An arginine sits in the middle of this site on MgrA, an HTH-type transcriptional regulator from Bacteroidota, with hydrophobic side chains and other basic residues nearby. All structures and binding effects described here came from computer prediction, and none was measured.

Target sequence: MSDEKEIQLASELRFIIGRLSKKIRKTSATAEKLSLTERSTMALIFQHEEILPNELAAMEKITTQSMSQILSNLLNLGLIKRRISALDKRKVIISLSEEGISLIHKSRSEKDEWLNRALEATCNAEEQEVLKKALAPLAKLVDFE

Starting minibinder: SDERDAAIFRFYLENVMDDEEIAELRERLILRAEAQGGEAEGVSEDMTPDEIMRVMSPEDIRQFIAFMDFL

Structure prediction before any mutation:
Amino acid sequence: MSDEKEIQLASELRFIIGRLSKKIRKTSATAEKLSLTERSTMALIFQHEEILPNELAAMEKITTQSMSQILSNLLNLGLIKRRISALDKRKVIISLSEEGISLIHKSRSEKDEWLNRALEATCNAEEQEVLKKALAPLAKLVDFE
Amino acid sequence: SDERDAAIFRFYLENVMDDEEIAELRERLILRAEAQGGEAEGVSEDMTPDEIMRVMSPEDIRQFIAFMDFL
Repeated sequence: MSDEKEIQLASELRFIIGRLSKKIRKTSATAEKLSLTERSTMALIFQHEEILPNELAAMEKITTQSMSQILSNLLNLGLIKRRISALDKRKVIISLSEEGISLIHKSRSEKDEWLNRALEATCNAEEQEVLKKALAPLAKLVDFE
Repeated sequence: SDERDAAIFRFYLENVMDDEEIAELRERLILRAEAQGGEAEGVSEDMTPDEIMRVMSPEDIRQFIAFMDFL
């Protein structure tokens, strides 16, 4: 195998994987409604389950005023909820609403559903079998340190 | 590893994120610089991928990668 053919495969993989990843990410109209910072904040709230606004601001490394605006927008969209702390009535505890949790699950399902439809529409059974056999070597690339 | 995470993040910046998403990332980094008293040199509205990589810590990169797959 020549070095030129090996470099060509790597470049083609990079190009195709990049474009497919971008397309999959754009399939959820639900996720498109949120800014990058709003999505990042929701991810942090999901990870910590219950969290204070100033903890979120510290994690995002922005001011509490900026975080308060982000949280107000998410609240207006119905994606988070607030609870006053029983231990300190000055503290507000932030968590995802049922709608916020549902948005996350729906976004992920929309991506899988799109990809399944794309496979059925563009790939025959033989081509789908080739893709299935490619999963193992691709997983090795993902795990390469 | 920090090296693997950096490579994944650079891939996202160069091949996966669109111009609007990159602009939002730049705005987030500017917001961070303002919160820190404007000390973060090299933060601007027209940062290149290399410049973005230089101002983000390994932890920032890991968190960003995780949230990119979140939704």

That arginine is the target's Arg39. The 71-residue binder initially met it with Glu21 from helix 2, Phe67 from helix 4 and the terminal Leu71. Each mutant was made from the running best and compared with it.

R28W with S57T underperformed in silico. In binder helix 2, Arg28 had made a salt bridge to target Glu60 and a hydrogen bond to target Ser40. The uncharged tryptophan made neither, a plausible cause of the decline. The loop mutation S57T gave up only a faint contact with target Lys61.

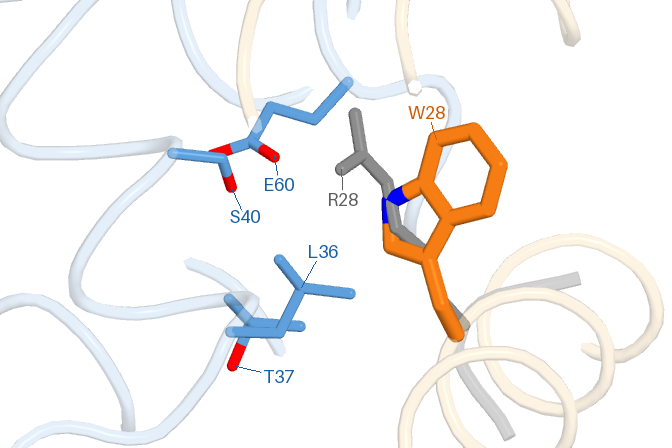
R28W near target Ser40 and Glu60, with the old side chain gray, the new one orange and target residues blue. These views use one predicted model apiece and draw its polar contacts as dashes; the text counts only contacts that most of the models share.

R28K with Q36E was superior by the score and became the running best. Lys28 kept the bridge to target Glu60 but dropped the bond to Ser40, while binder Glu36, in the same helix, had no lasting contact. A positive charge at 28 seemed sufficient, but the contacts did not explain the gain.

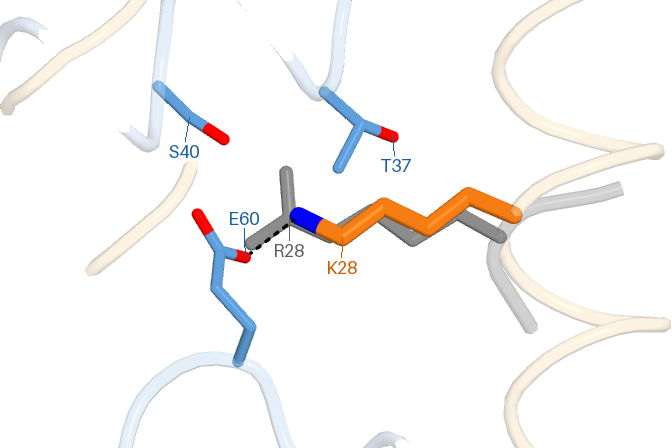
R28K beside target Thr37, Ser40 and Glu60.

E21D with A35G, both in helix 2, was predicted to diminish binding sharply. Binder Glu21 had bridged target Arg25 and Arg39, whereas the shorter aspartate reached only Arg25. Gly35 lost the alanine's packing against target Ile62 and Thr63, and glycine also tends to destabilize helices. Either mutation could have been responsible.

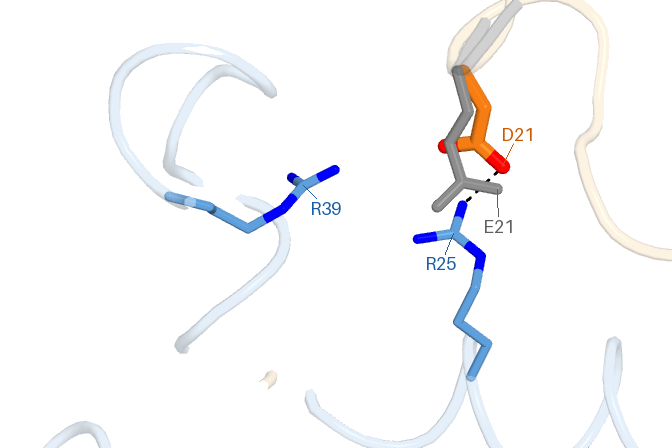
E21D with target Arg25 and Arg39.

M17Q with D60W underperformed badly in silico, and the complex could not be modelled reliably. Binder Met17, in a loop, had only grazed target Lys22, but Asp60 in helix 4 had formed a salt bridge with target Lys61. Replacing that acid with a bulky ring may have hurt, though the two effects could not be separated.

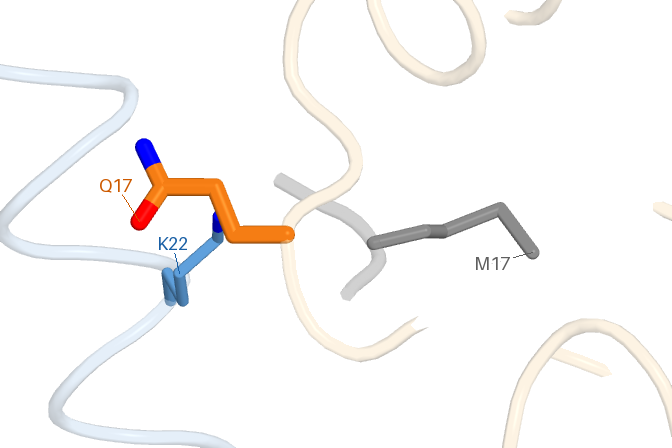
M17Q near target Lys22, overlaid on the earlier design's pose.

D18Q with E21M was inferior by the score. Binder Asp18, in the loop before helix 2, had paired with target Lys26; glutamine instead lay against Lys22 and Lys26 and hydrogen-bonded to the Lys22 backbone. Met21 traded both arginine bridges for packing on target Leu36. Neutral contacts apparently did not make up for lost charge pairing on this basic surface.

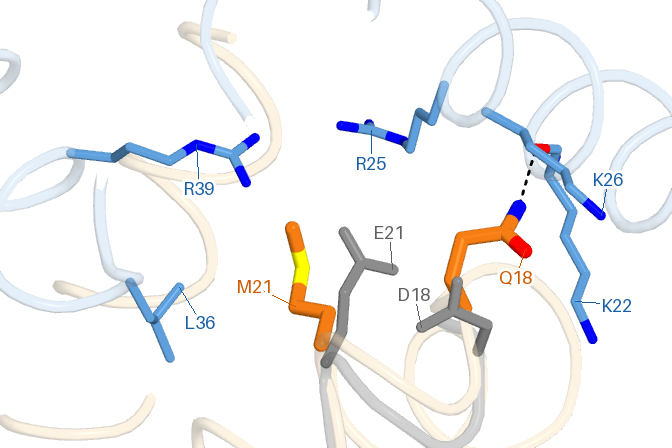
D18Q and E21M among target Lys22, Arg25, Lys26, Leu36 and Arg39.

F70Y with L71A, at the binder's C-terminus, was predicted to diminish binding. Phe70 had nestled against target Ala43, Phe46, Ile104 and Arg108, but the more polar tyrosine retained only Phe46. Ala71 kept a backbone bond to target Lys111 while losing the leucine's packing on Arg39, Leu103 and Ile104. The reduced hydrophobic contact was the likely cost.

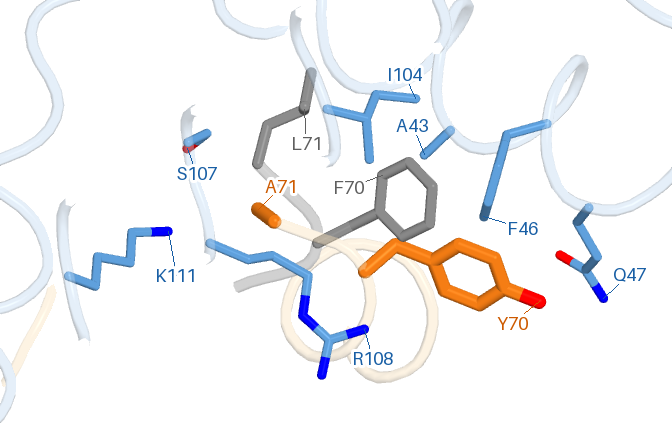
F70Y and L71A near target Ala43, Phe46, Ile104, Arg108 and Lys111.

S1A with M17R was far inferior by the score and yielded no trustworthy binding arrangement. The binder's N-terminal serine had only brushed target Glu145, as Met17 had Lys22. An arginine near that lysine might have been repelled, but such light contacts did not account for so large a drop.

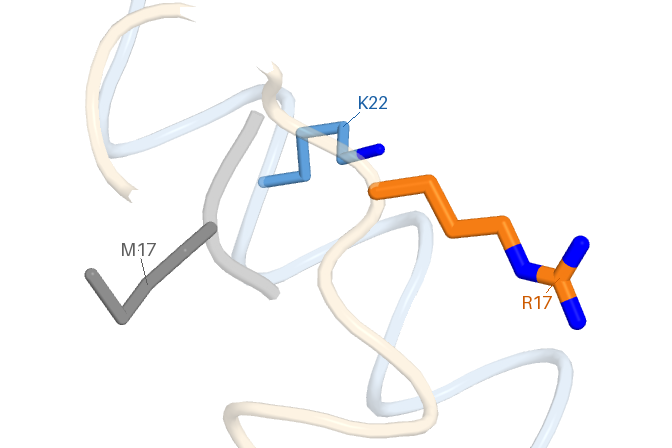
M17R near target Lys22, superimposed on the earlier design's pose.

L25I with K28R underperformed severely in silico, also leaving the binder's placement uncertain. Binder Leu25 had rested on target Leu36, and Lys28 had bridged Glu60. Since the starting design had accommodated Arg28, suspicion fell on the β-branched isoleucine, which may have fitted helix 2 poorly, though it was not tested alone.

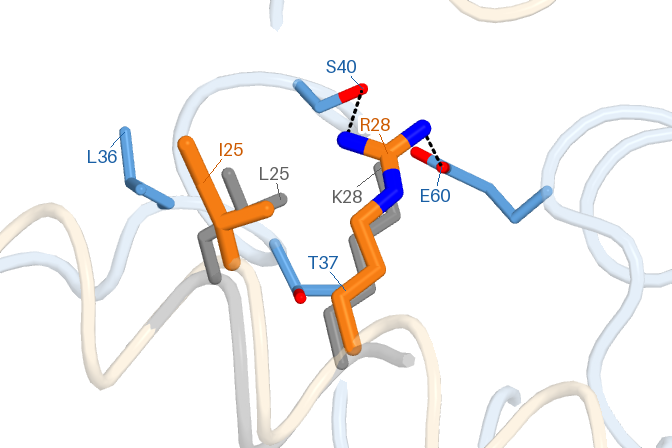
K28R and L25I with target Leu36, Thr37, Ser40 and Glu60.

For E21A with F67Y, the prediction was greatly diminished binding. Binder Ala21 lost both arginine bridges and merely skimmed target Leu36. In helix 4, the ring at 67 shifted from target Ala43 and Leu44 to Leu36 and Ser40 on gaining a hydroxyl. All three replacements of Glu21 had now lost the Arg39 bridge and fared worse, although each came with a second mutation.

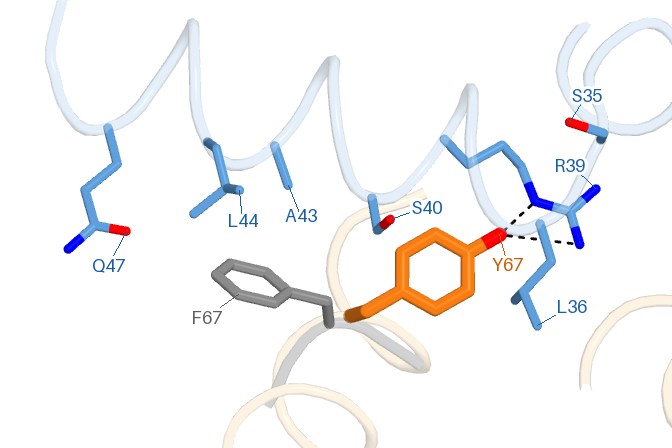
F67Y among target Leu36, Ser40, Ala43 and Leu44.

N15D with F70L outperformed the running best in silico, and both mutations were carried forward. In binder helix 1, Asp15 turned glancing contacts into a salt bridge with target Arg14. Leu70 still packed against target Ala43, Phe46 and Ile104 and kept the backbone bond to Arg108, so that patch did not appear to need an aromatic ring. Binder Gln63 also picked up contacts with target Leu44 and Met59. The new charge pair was a plausible contributor, but neither mutation was isolated.

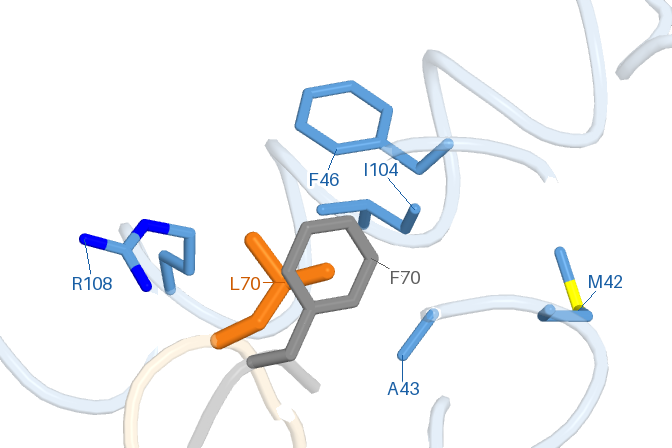
F70L against target Met42, Ala43, Phe46, Ile104 and Arg108.

L31M with E36Q was predicted to boost binding and became the new running best. In helix 2, Leu31 had touched target Ile62 and Ser66, while the more flexible methionine touched only Ile62. Binder position 36 returned to its original glutamine, with no persistent contact before or after. The contacts left this improvement unexplained.

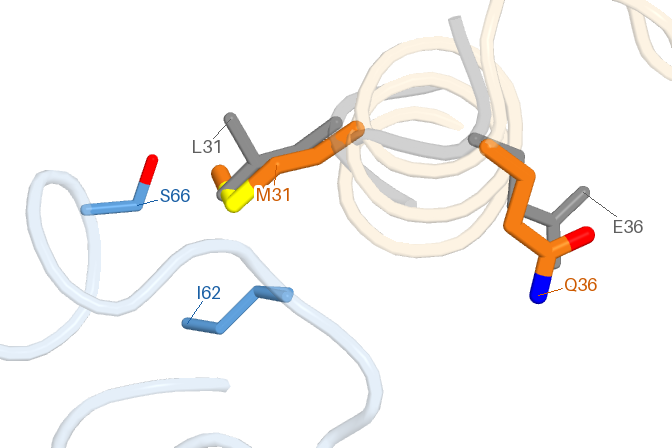
L31M and E36Q, shown with target Ile62 and Ser66.

I22L with Q63R was level by the score, so neither was kept. Binder position 22, in helix 2, stayed off the target. In helix 4, Arg63 preserved the glutamine's hydrogen bond to the backbone of target Met59 and moved its packing from Leu44 to Met59, apparently an even trade.

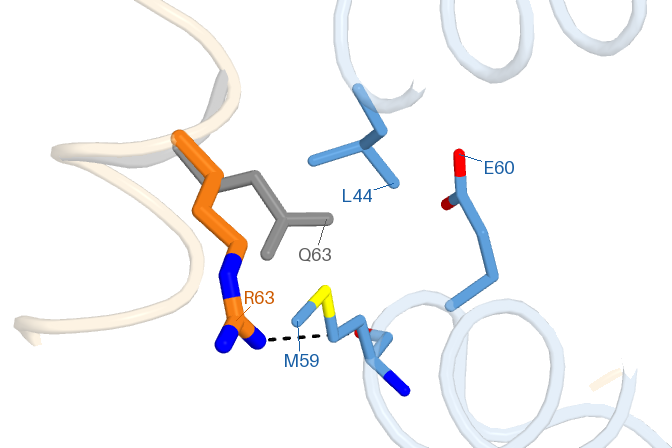
Q63R near target Leu44, Met59 and Glu60.

R32L with L70F was markedly inferior by the score. Leu32, in binder helix 2, still packed on target Lys61 and removed a close pairing of like charges. Phe70 added target Met42 to its contacts but no longer packed on Arg108. Elsewhere, binder Ser1, Asp15 and Met31 each lost a contact. Relieving the apparent repulsion did not pay off in this combination, and the cause remained unclear.

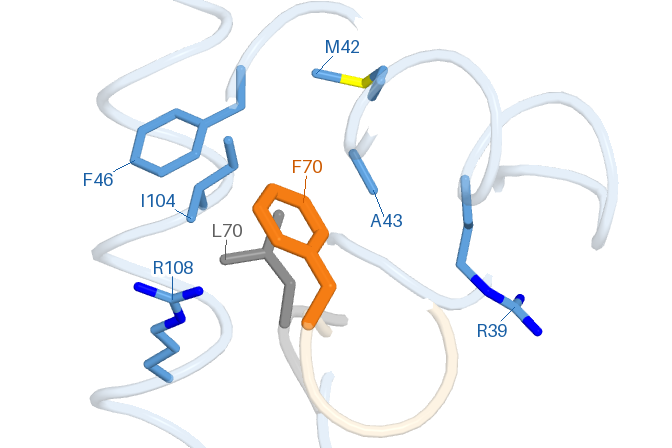
L70F with target Met42, Ala43, Phe46, Ile104 and Arg108.

A40L with Q63R performed about as well as the running best in silico and was not adopted. Binder loop position 40 had no regular contact as either residue, and Arg63 again exchanged target Leu44 for Met59.

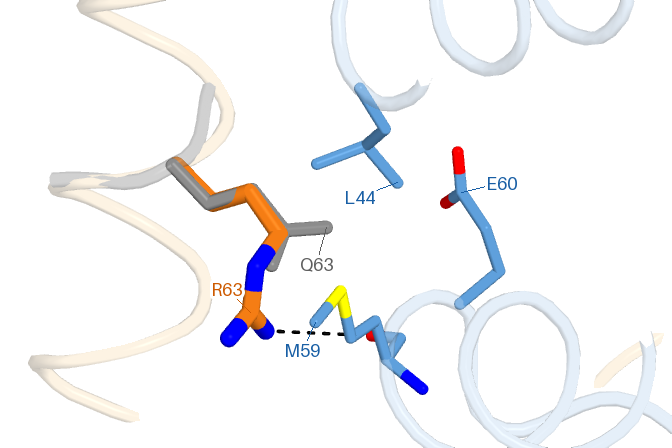
Q63R beside target Leu44, Met59 and Glu60.

M53Q with Q63R was predicted to leave binding essentially unchanged, so the running best stood. Position 53, in binder helix 3, did not engage the target, and Arg63 held the same bond to the backbone of target Met59.

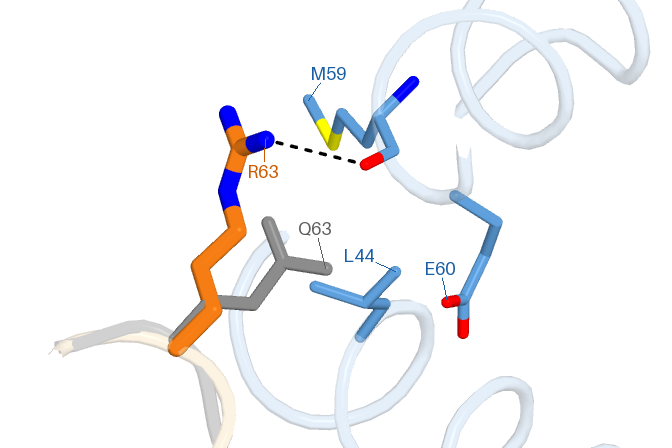
Target Leu44, Met59 and Glu60 around Q63R.

D46E with Q63R roughly tied by the score and was also set aside. Lengthening the acid in this binder loop brought no stable contact, and Arg63 again leaned on target Met59. Four similar results with different partners suggested that glutamine and arginine were interchangeable at 63.

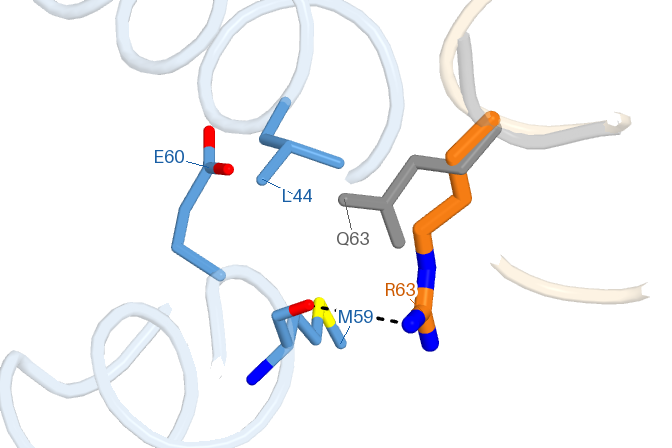
Q63R with target Leu44, Met59 and Glu60.

The best design overall was the one reached with L31M and E36Q, which differed from the start by N15D, R28K, L31M and F70L. It was predicted to bind far better than the starting design, with a confidently modelled interface.

Final sequence: SDERDAAIFRFYLEDVMDDEEIAELREKLIMRAEAQGGEAEGVSEDMTPDEIMRVMSPEDIRQFIAFMDLL

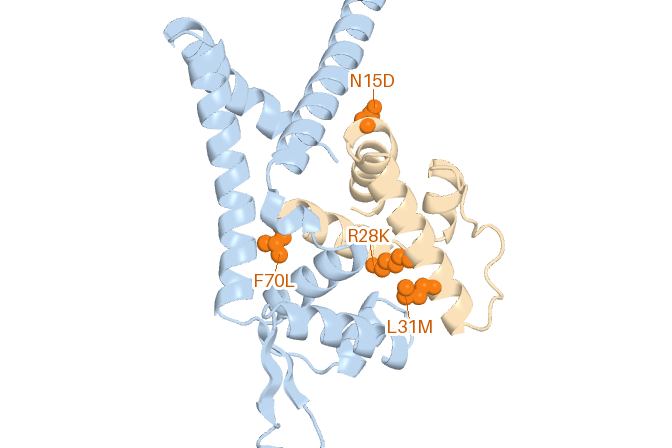
The final complex, with the target pale blue, the binder pale orange and side chains that differ from the start as orange spheres.

Overall, the predictions favored binder acids facing the target's basic residues: Asp15 at Arg14, Asp18 near Lys26, Asp60 at Lys61 and especially Glu21, long enough to span Arg25 and Arg39. Target Glu60 was best met by a positive side chain at binder 28, with lysine in the best design.

They also favored hydrophobic binder residues: Leu25 on target Leu36, Met31 and Ala35 on Ile62, Phe67 over Leu36 and Ala43, Leu70 against Phe46 and Ile104, and Leu71 on Arg39 and Ile104. Binder Arg4 and Phe11 contributed contacts too, but were never varied.

With the caveat that mutations always came in pairs, the changes to avoid were shortening or neutralizing Glu21, tryptophan at 28 or 60, tyrosine at 67 or 70, isoleucine at 25, and trimming Ala35 or Leu71. The mutants that replaced Met17 or Arg32 also fared poorly, for less evident reasons.